# Nanobody replacements against a Flavobacteriaceae acyl-CoA-binding protein

Target, acyl-CoA-binding protein: MDSLDKEFEEAYTKISEEAINLPPDVMLRIYAYYKQATQGLSHKDFENMSQSLKNSFKFNAWTQVSHLSTEEAKREYIKIAHEIFKEN

Starting nanobody, numbered sequentially: QVQLVESGGGSVQAGGSLRLSCAASGKITSFMAMGWFRQAPGKEREGVAALGVFGGDTYYADSVKGRFTVSLDNAKNTVYLQMNSLKPEDTALYYCAAARYDFDLNLKEETYNYWGQGTQVTVSA

Predicted complex (target, then binder):
């Protein structure tokens, strides 16, 4: 496991266990970067989606970051985690 | 802060149907996932079904696939479990649960932060 993957896994765990009371827009961006980092949005995935999912806030957020590479999305996820847990 | 209240449990003969409801006291968008778990007498609690709040994706235990359907009514802050073709082995105390974060929708208890009190479902042969 390389350093980026380790940092991403740590950020995922910390967000999952400790991040509470976040605004919906922040939660949606966390979701979007995670999905882009672990899966990505392909043409095939789009064609297989239900219309309900395609109309959702989660899908809209994901499409906004779908241009990022896996590595770029992991870095953005880690950045959000640092911002959440380092505010004073 | 968040309260989950299940309803709709009861007794039914095998082959019958029931619909469980879980009303959330806070905004449903405080969670990424809602799930249903069950515990039969003398057994460990097991996951039944889960639903992604922001995407509408679902995940089902193999034992209930094709028979149970989980759904969400955002306007009512309520999650439903439609249970069809019920079997005696579905007899259990059914719990509603919510997860703040669940990026890969799953039925792992440790993912879920909030739990209801449970509603009893009894399926007679």
């Amino acid at each position: 496991m390389d350093s980026l993957d380790k940092e991403f896994e740590e950020a995922y765990t910390k967000i999952s266990e400790e991040a509470i009371n976040l605004p919906p827009d922040v939660m949606l961006r966390i979701y979007a970067y995670y999905k882009q980092a672990t899966q990505g949005l392909s043409h095939k995935d789009f064609e297989n989606m239900s219309q309900s999912l395609k109309n959702s806030f989660k899908f809209n957020a994901w499409t906004q970051v779908s241009h990022l590479s896996t590595e770029e999305a992991k870095r953005e996820y880690i950045k959000i985690a640092h911002e959440i847990f380092k505010e004073n | 802060q968040v309260q989950l209240v299940e309803s709709g449990g009861g007794s039914v003969q095998a082959g019958g149907s029931l619909r469980l409801s879980c009303a959330a006291s806070g905004k449903i968008t405080s969670f990424m996932a809602m799930g249903w778990f069950r515990q039969a007498p003398g057994k460990e609690r097991e996951g039944v079904a889960a639903l992604g709040v922001f995407g509408g994706d679902t995940y089902y235990a193999d034992s209930v696939k094709g028979r149970f359907t989980v759904s969400l009514d955002n306007a009512k802050n309520t999650v439903y479990l439609q249970m069809n073709s019920l079997k005696p082995e579905d007899t259990a105390l059914y719990y509603c649960a919510a997860a703040r974060y669940d990026f890969d929708l799953n039925l792992k208890e440790e993912t879920y932060n909030y739990w209801g009190q449970g509603t009893q479902v009894t399926v007679s042969a």

All structures and binding effects here are model predictions, not experimental findings.

## S30V+F54Y+Y101F

Incorporating S30V+F54Y+Y101F greatly boosted predicted affinity. The starting nanobody had no reliable docking position, but this candidate did. In CDR1, V30 lay against target N21. In CDR2, Y54 covered target P24, M27 and L28 and formed a backbone hydrogen bond with F57. In CDR3, F101 nestled among target I15, S16, A19, L22, M27 and I30, a mostly nonpolar patch suited to a phenyl ring.

The replacements came together, so none could take individual credit. This candidate became the parent, the design on which further changes were built.

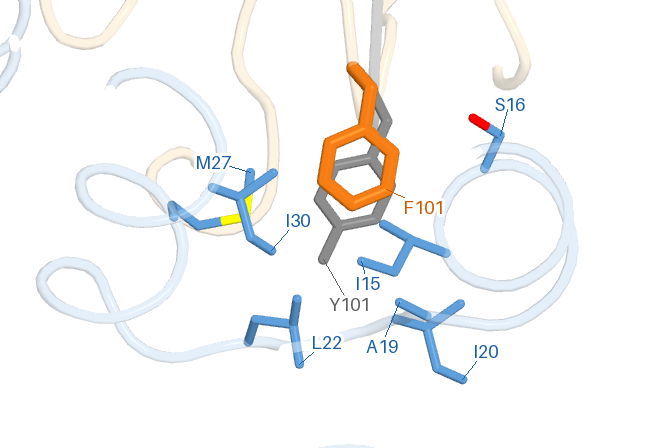
Y101F, with the old side chain in gray, the new one in orange, and target residues including I15, L22, M27 and I30 in blue. Dashes in these pictures mark polar contacts in a single prediction; the text goes by what most predictions agree on, which may be fewer bonds.

## F103L

F103L was expected to weaken binding severely. The parent's F103, in CDR3, sat against target Y12, I30, Y31 and Y34, whereas the leucine variant could not be placed with confidence. Leucine is hydrophobic too, but it probably lacked the broad, flat face needed among those tyrosines. The parent was kept.

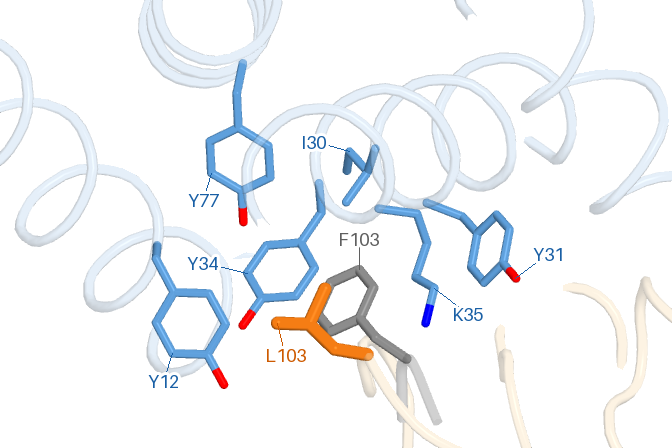
F103L, overlaid on the parent's pose, near target Y12, I30, Y31 and Y34.

## F31Y+F101L+Y114A

According to the prediction, F31Y+F101L+Y114A bound far worse than the parent, and it was dropped. No dependable pose remained. Binder F31 had only grazed target M27, and binder Y114 had only grazed I20, while F101 had filled the patch around target I15 and L22. That made losing the F101 ring the leading suspect, although this candidate did not isolate it.

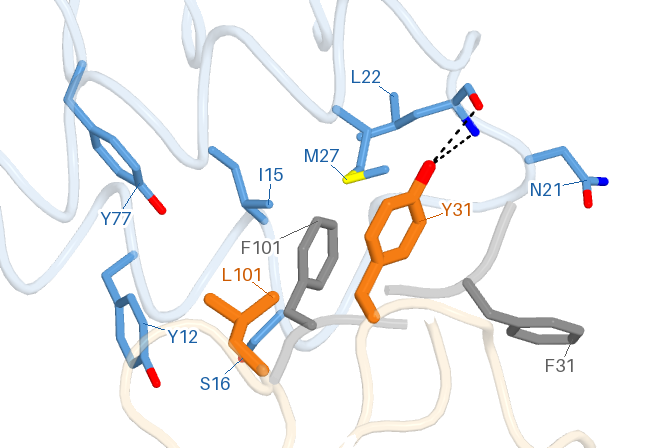
F101L and F31Y, with target residues including I15, L22 and M27.

## Y114F

Compared with the parent, the binder carrying Y114F showed essentially no change in predicted affinity. Y114, at the end of CDR3, had brushed target I20, and phenylalanine made no lasting contact. The hydroxyl apparently contributed little at this fringe of the interface, and the parent stayed.

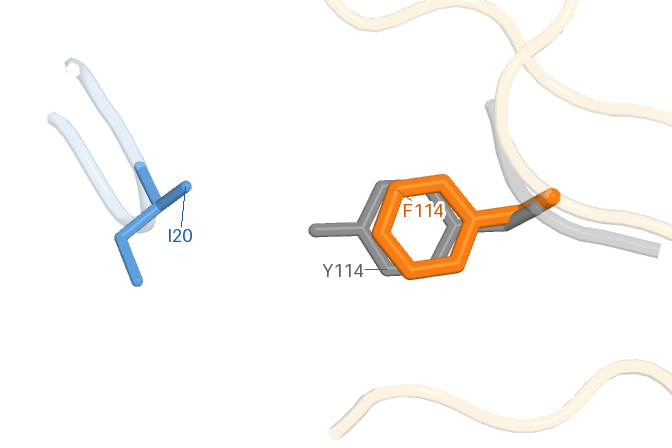
Y114F beside target I20.

## R100E

Next came R100E, which badly hurt modelled binding. R100, in CDR3, had hydrogen-bonded to the backbone of target S16 and A19 and rested on I20. With glutamate, the complex became uncertain. Arginine can donate hydrogen bonds to the carbonyls exposed where a helix ends. Glutamate is shorter, cannot donate them and might also have been repelled by nearby target E17 and E18. The parent kept R100.

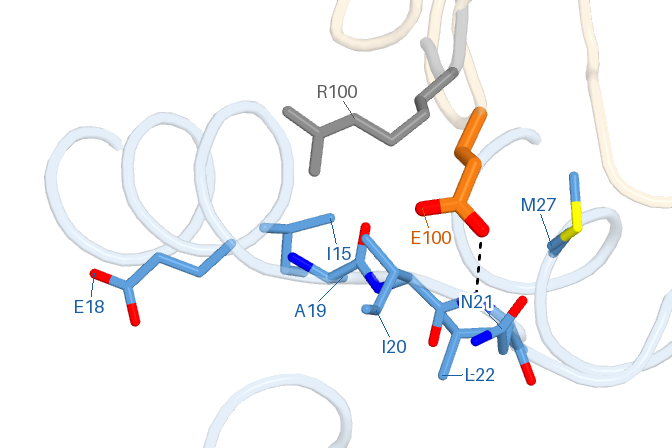
R100E near target E18, A19 and I20.

## F101W

Incorporating F101W sharply reduced predicted affinity. Tryptophan still reached target I15, L22, M27 and I30, but it gave up phenylalanine's contacts with S16 and A19. Neighboring binder R100 also lost its hydrogen bond to the A19 backbone. The larger ring seemed to fit poorly enough to disturb the adjacent residue, and it was not carried forward.

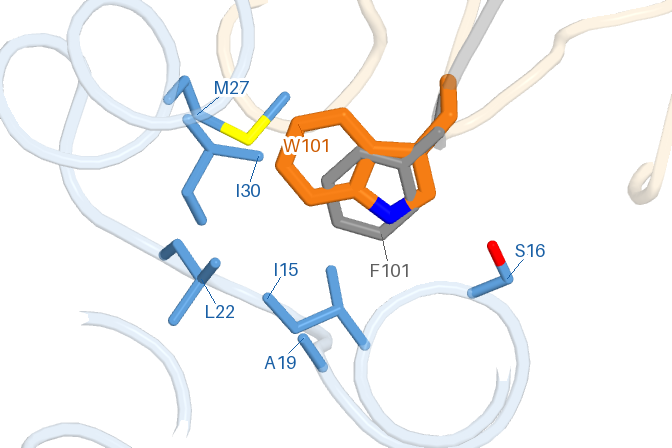
F101W among target I15, S16, A19, L22, M27 and I30.

## F103Y

F103Y was expected to improve binding, and it became the new parent. Tyrosine preserved the ring's contacts with target Y12, I30, Y31 and Y34 and added a hydrogen bond to Y77. Elsewhere, binder Y54 gained contact with target K58. A hydroxyl reaching a polar partner without spoiling the aromatic fit was a plausible explanation, though the change at Y54 could also have contributed.

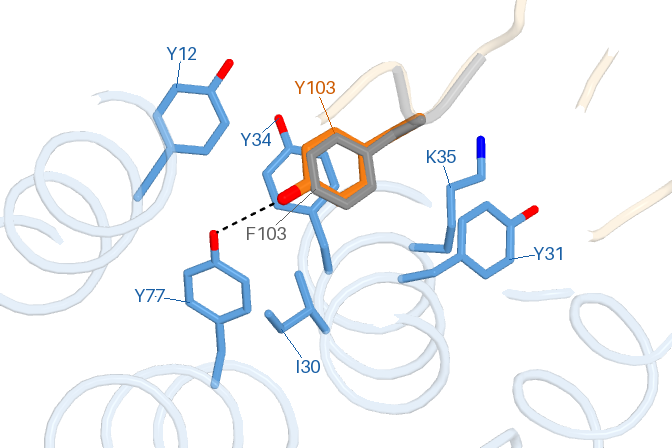
F103Y with target Y12, I30, Y31, Y34 and Y77.

## D102S

The prediction had the D102S variant binding better than the parent. Neither aspartate nor serine at this CDR3 position made a sustained target contact. The only gain was remote: the backbone hydrogen bond between binder Y54 and target F57, seen earlier but missing from this parent, returned.

Removing a charge between F101 and Y103 might have helped the loop settle, but direct contacts did not explain the result. D102S joined the parent.

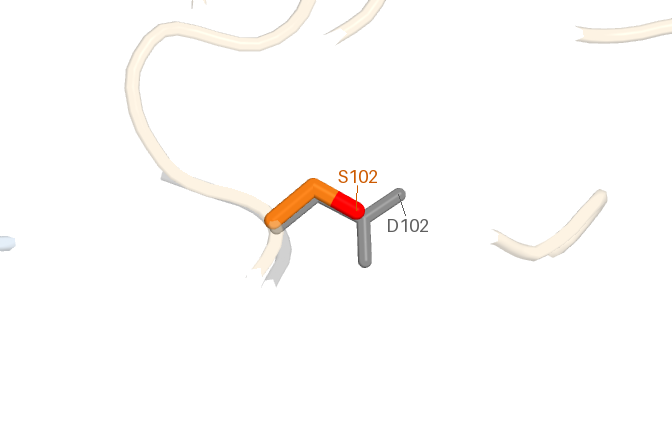
D102S, with no target residue close enough to be drawn.

## D104S

Relative to the parent, the binder carrying D104S showed a large loss of computed affinity. D104, in CDR3, had formed a salt bridge with target K35, and the serine variant had no trustworthy pose. A short, neutral side chain presumably could not replace that charge pairing. Unlike D102, this aspartate had a partner on the target, and it stayed.

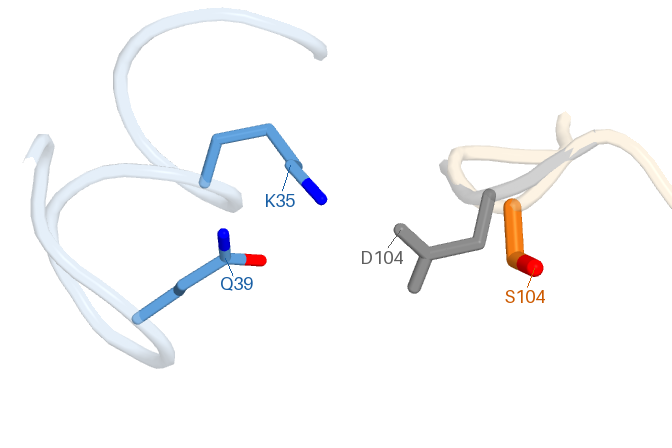
D104S, overlaid on the parent's pose, near target K35 and Q39.

## R100Y+F101M+Y114D

R100Y+F101M+Y114D hurt predicted binding and was set aside. Binder Y100 still lay on target I20 but lacked arginine's hydrogen bonds to S16 and A19. M101 retained only I30 from the patch phenylalanine had filled, and D114 made no stable contact.

Farther away, binder T29 left target P24, and binder Y54 lost both its packing and its backbone hydrogen bond with K58. The interface appeared to loosen broadly, though the blame could not be divided among the replacements.

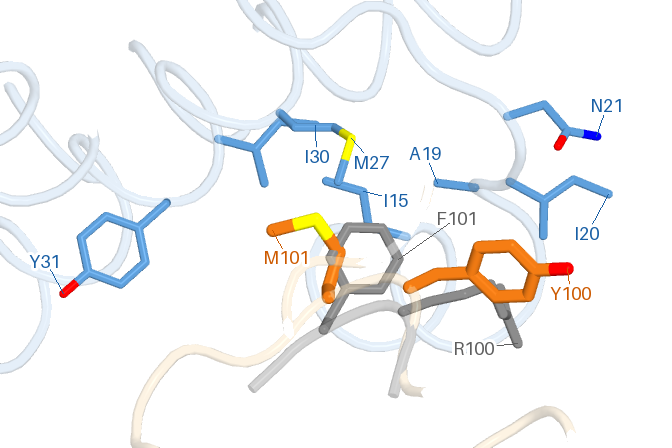
F101M and R100Y, with target residues including I15, A19, I20 and I30.

## F31M+G52D+G55Q

Incorporating F31M+G52D+G55Q cut predicted affinity drastically, leaving no convincing pose. All three original residues had made only glancing contacts: F31 with target M27, G52 with K58, and G55 with S52, L53, S56 and K58. Glycine allows close approach and unusual backbone angles, so adding side chains in CDR2 might have crowded the target or reshaped the loop. The cause was not isolated, and the parent remained.

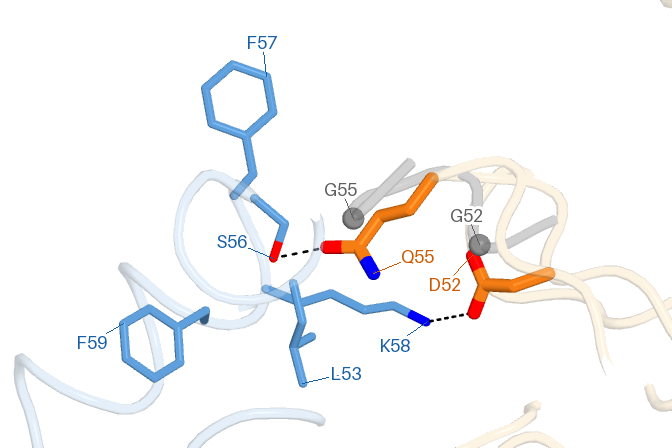
G55Q and G52D near target L53, S56, F57 and K58.

## Y54R

Y54R was expected to weaken binding greatly. In the parent, Y54 lay against target P24, M27, L28 and K58, while its backbone hydrogen-bonded to those of F57 and K58. The arginine variant could not be docked reliably. A flexible, positive side chain was probably a poor match for a largely nonpolar surface bordered by lysine. Tyrosine was retained.

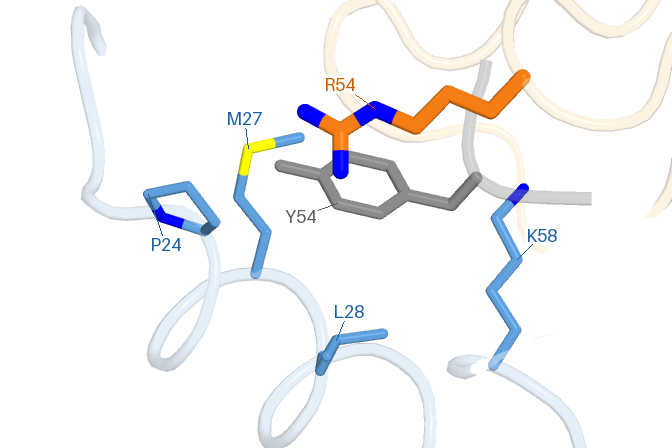
Y54R with target P24, M27, L28 and K58.

## G55H+Y103W+Y114N

According to the prediction, G55H+Y103W+Y114N bound much worse than the parent, with no well-defined pose. Binder Y103 had occupied the site lined by target Y12, I30, Y31 and Y34, with a backbone hydrogen bond to K35. Tryptophan might have overfilled it, or histidine might have crowded the target loop that G55 skimmed. Binder Y114, with its faint contact to target I20, seemed a less likely cause. None of these replacements was kept.

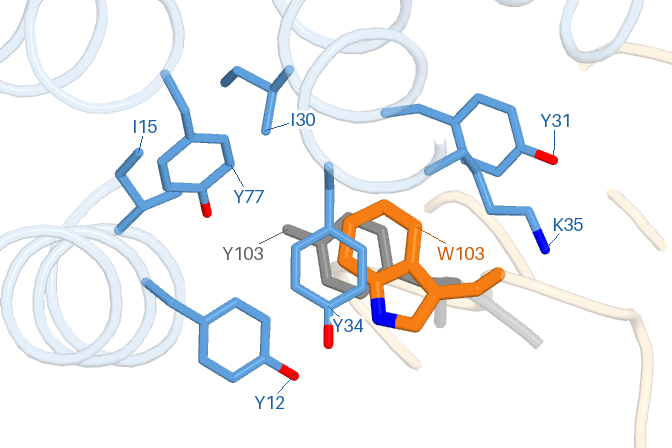
Y103W with target residues including Y12, I30, Y31 and Y34.

## Y54T

Against the parent, the binder carrying Y54T showed a steep drop in modelled affinity and was discarded. Its placement on the target was no longer credible. Threonine could in principle make the same backbone hydrogen bonds, but it is too short to span target P24, M27 and L28. Together with Y54R, this suggested that the position needed a broad ring, which perhaps also held the backbone in place.

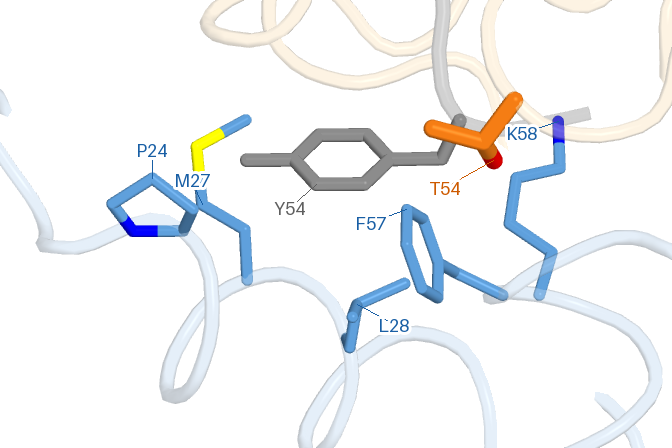
Y54T near target P24, M27, L28, F57 and K58.

## D104Q

D104Q did major harm to predicted binding. Glutamine can form hydrogen bonds, but it cannot reproduce the salt bridge to target K35, and this candidate had no reliable pose either. With both a shorter and a longer neutral side chain faring so poorly, the negative charge looked like the important feature. The parent kept D104.

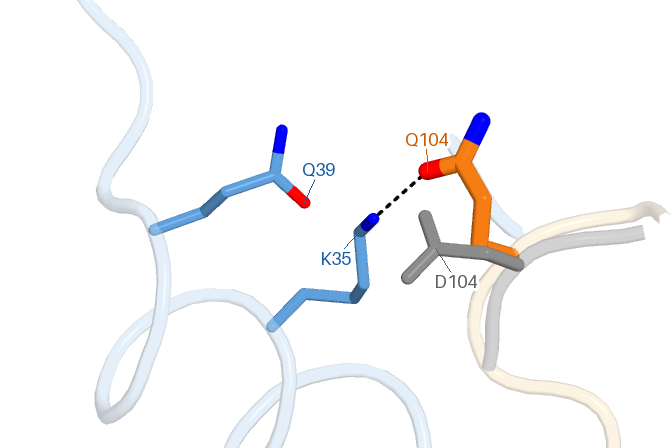
D104Q near target K35 and Q39.

## Y103F

Incorporating Y103F left predicted affinity about the same. Both rings contacted target Y12, I30, Y31 and Y34, and both residues kept the backbone hydrogen bond to K35. The earlier hydrogen bond to target Y77 was already absent from this parent, which now carried S102. In this background the ring appeared to matter much more than its hydroxyl. Y103 stayed.

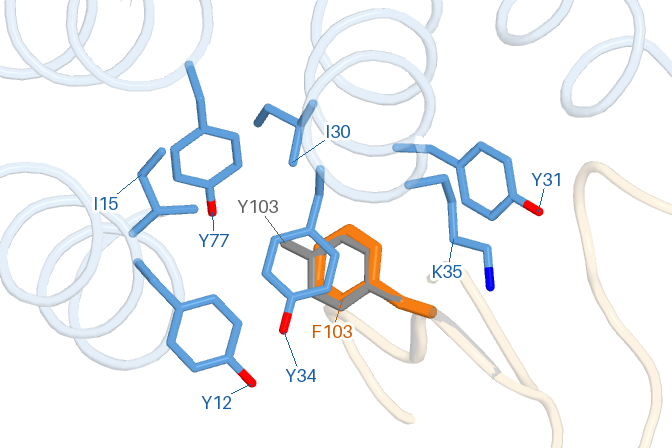
Y103F with target Y12, I30, Y31, Y34, K35 and Y77.

## F31M+Y54F+D57T

F31M+Y54F+D57T was expected to weaken binding heavily, and it was not adopted. No clear pose survived. Binder D57, in CDR2, had rested on target L53 and formed a salt bridge with K58, which threonine could not supply. Y54F kept the ring but removed its hydroxyl, and F31M changed a residue that only skimmed target M27. The missing salt bridge was a reasonable suspect, but either other replacement could have contributed.

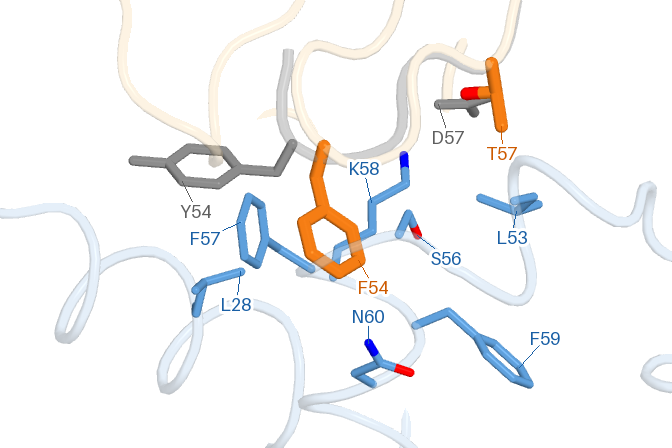
Y54F and D57T, overlaid on the parent's pose, near target L28, L53, F57 and K58.

## The resulting design and what the target favors

The best design overall carried S30V+F54Y+Y101F+D102S+F103Y. It had a confidently modelled interface and was predicted to bind far better than the starting nanobody.

Final sequence: QVQLVESGGGSVQAGGSLRLSCAASGKITVFMAMGWFRQAPGKEREGVAALGVYGGDTYYADSVKGRFTVSLDNAKNTVYLQMNSLKPEDTALYYCAAARFSYDLNLKEETYNYWGQGTQVTVSA

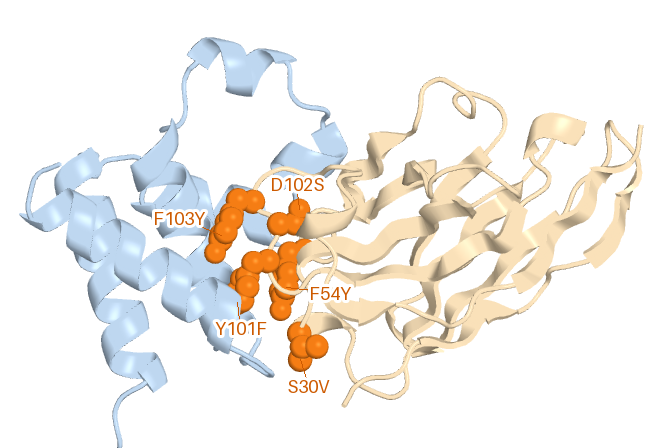
The final complex, with the target in pale blue, the binder in pale orange and side chains that differ from the start as orange spheres.

The predictions favored three well-fitted aromatic rings on the binder. Position 101 preferred phenylalanine against target I15, L22, M27 and I30. Position 103 accepted tyrosine or phenylalanine among target Y12, Y31 and Y34, with tyrosine ahead only before D102S. Position 54 favored tyrosine over target P24, M27 and L28, with its backbone bonded to F57 and K58.

Around those rings, the models favored binder R100 for the backbone of target S16 and A19, binder D104 for target K35, and serine over aspartate at binder position 102. Binder D57 paired with target K58, though it was never changed alone. In CDR1, T29, V30 and M32 added packing against target P24, N21 and M27/Y31, respectively.

The predictions argued against tryptophan at binder position 101, replacing the rings at 54 or 103 with nonaromatic side chains, reversing the charge at 100, and neutralizing 104. Enlarging binder G52 or G55 also looked risky, although that evidence came only from combined replacements.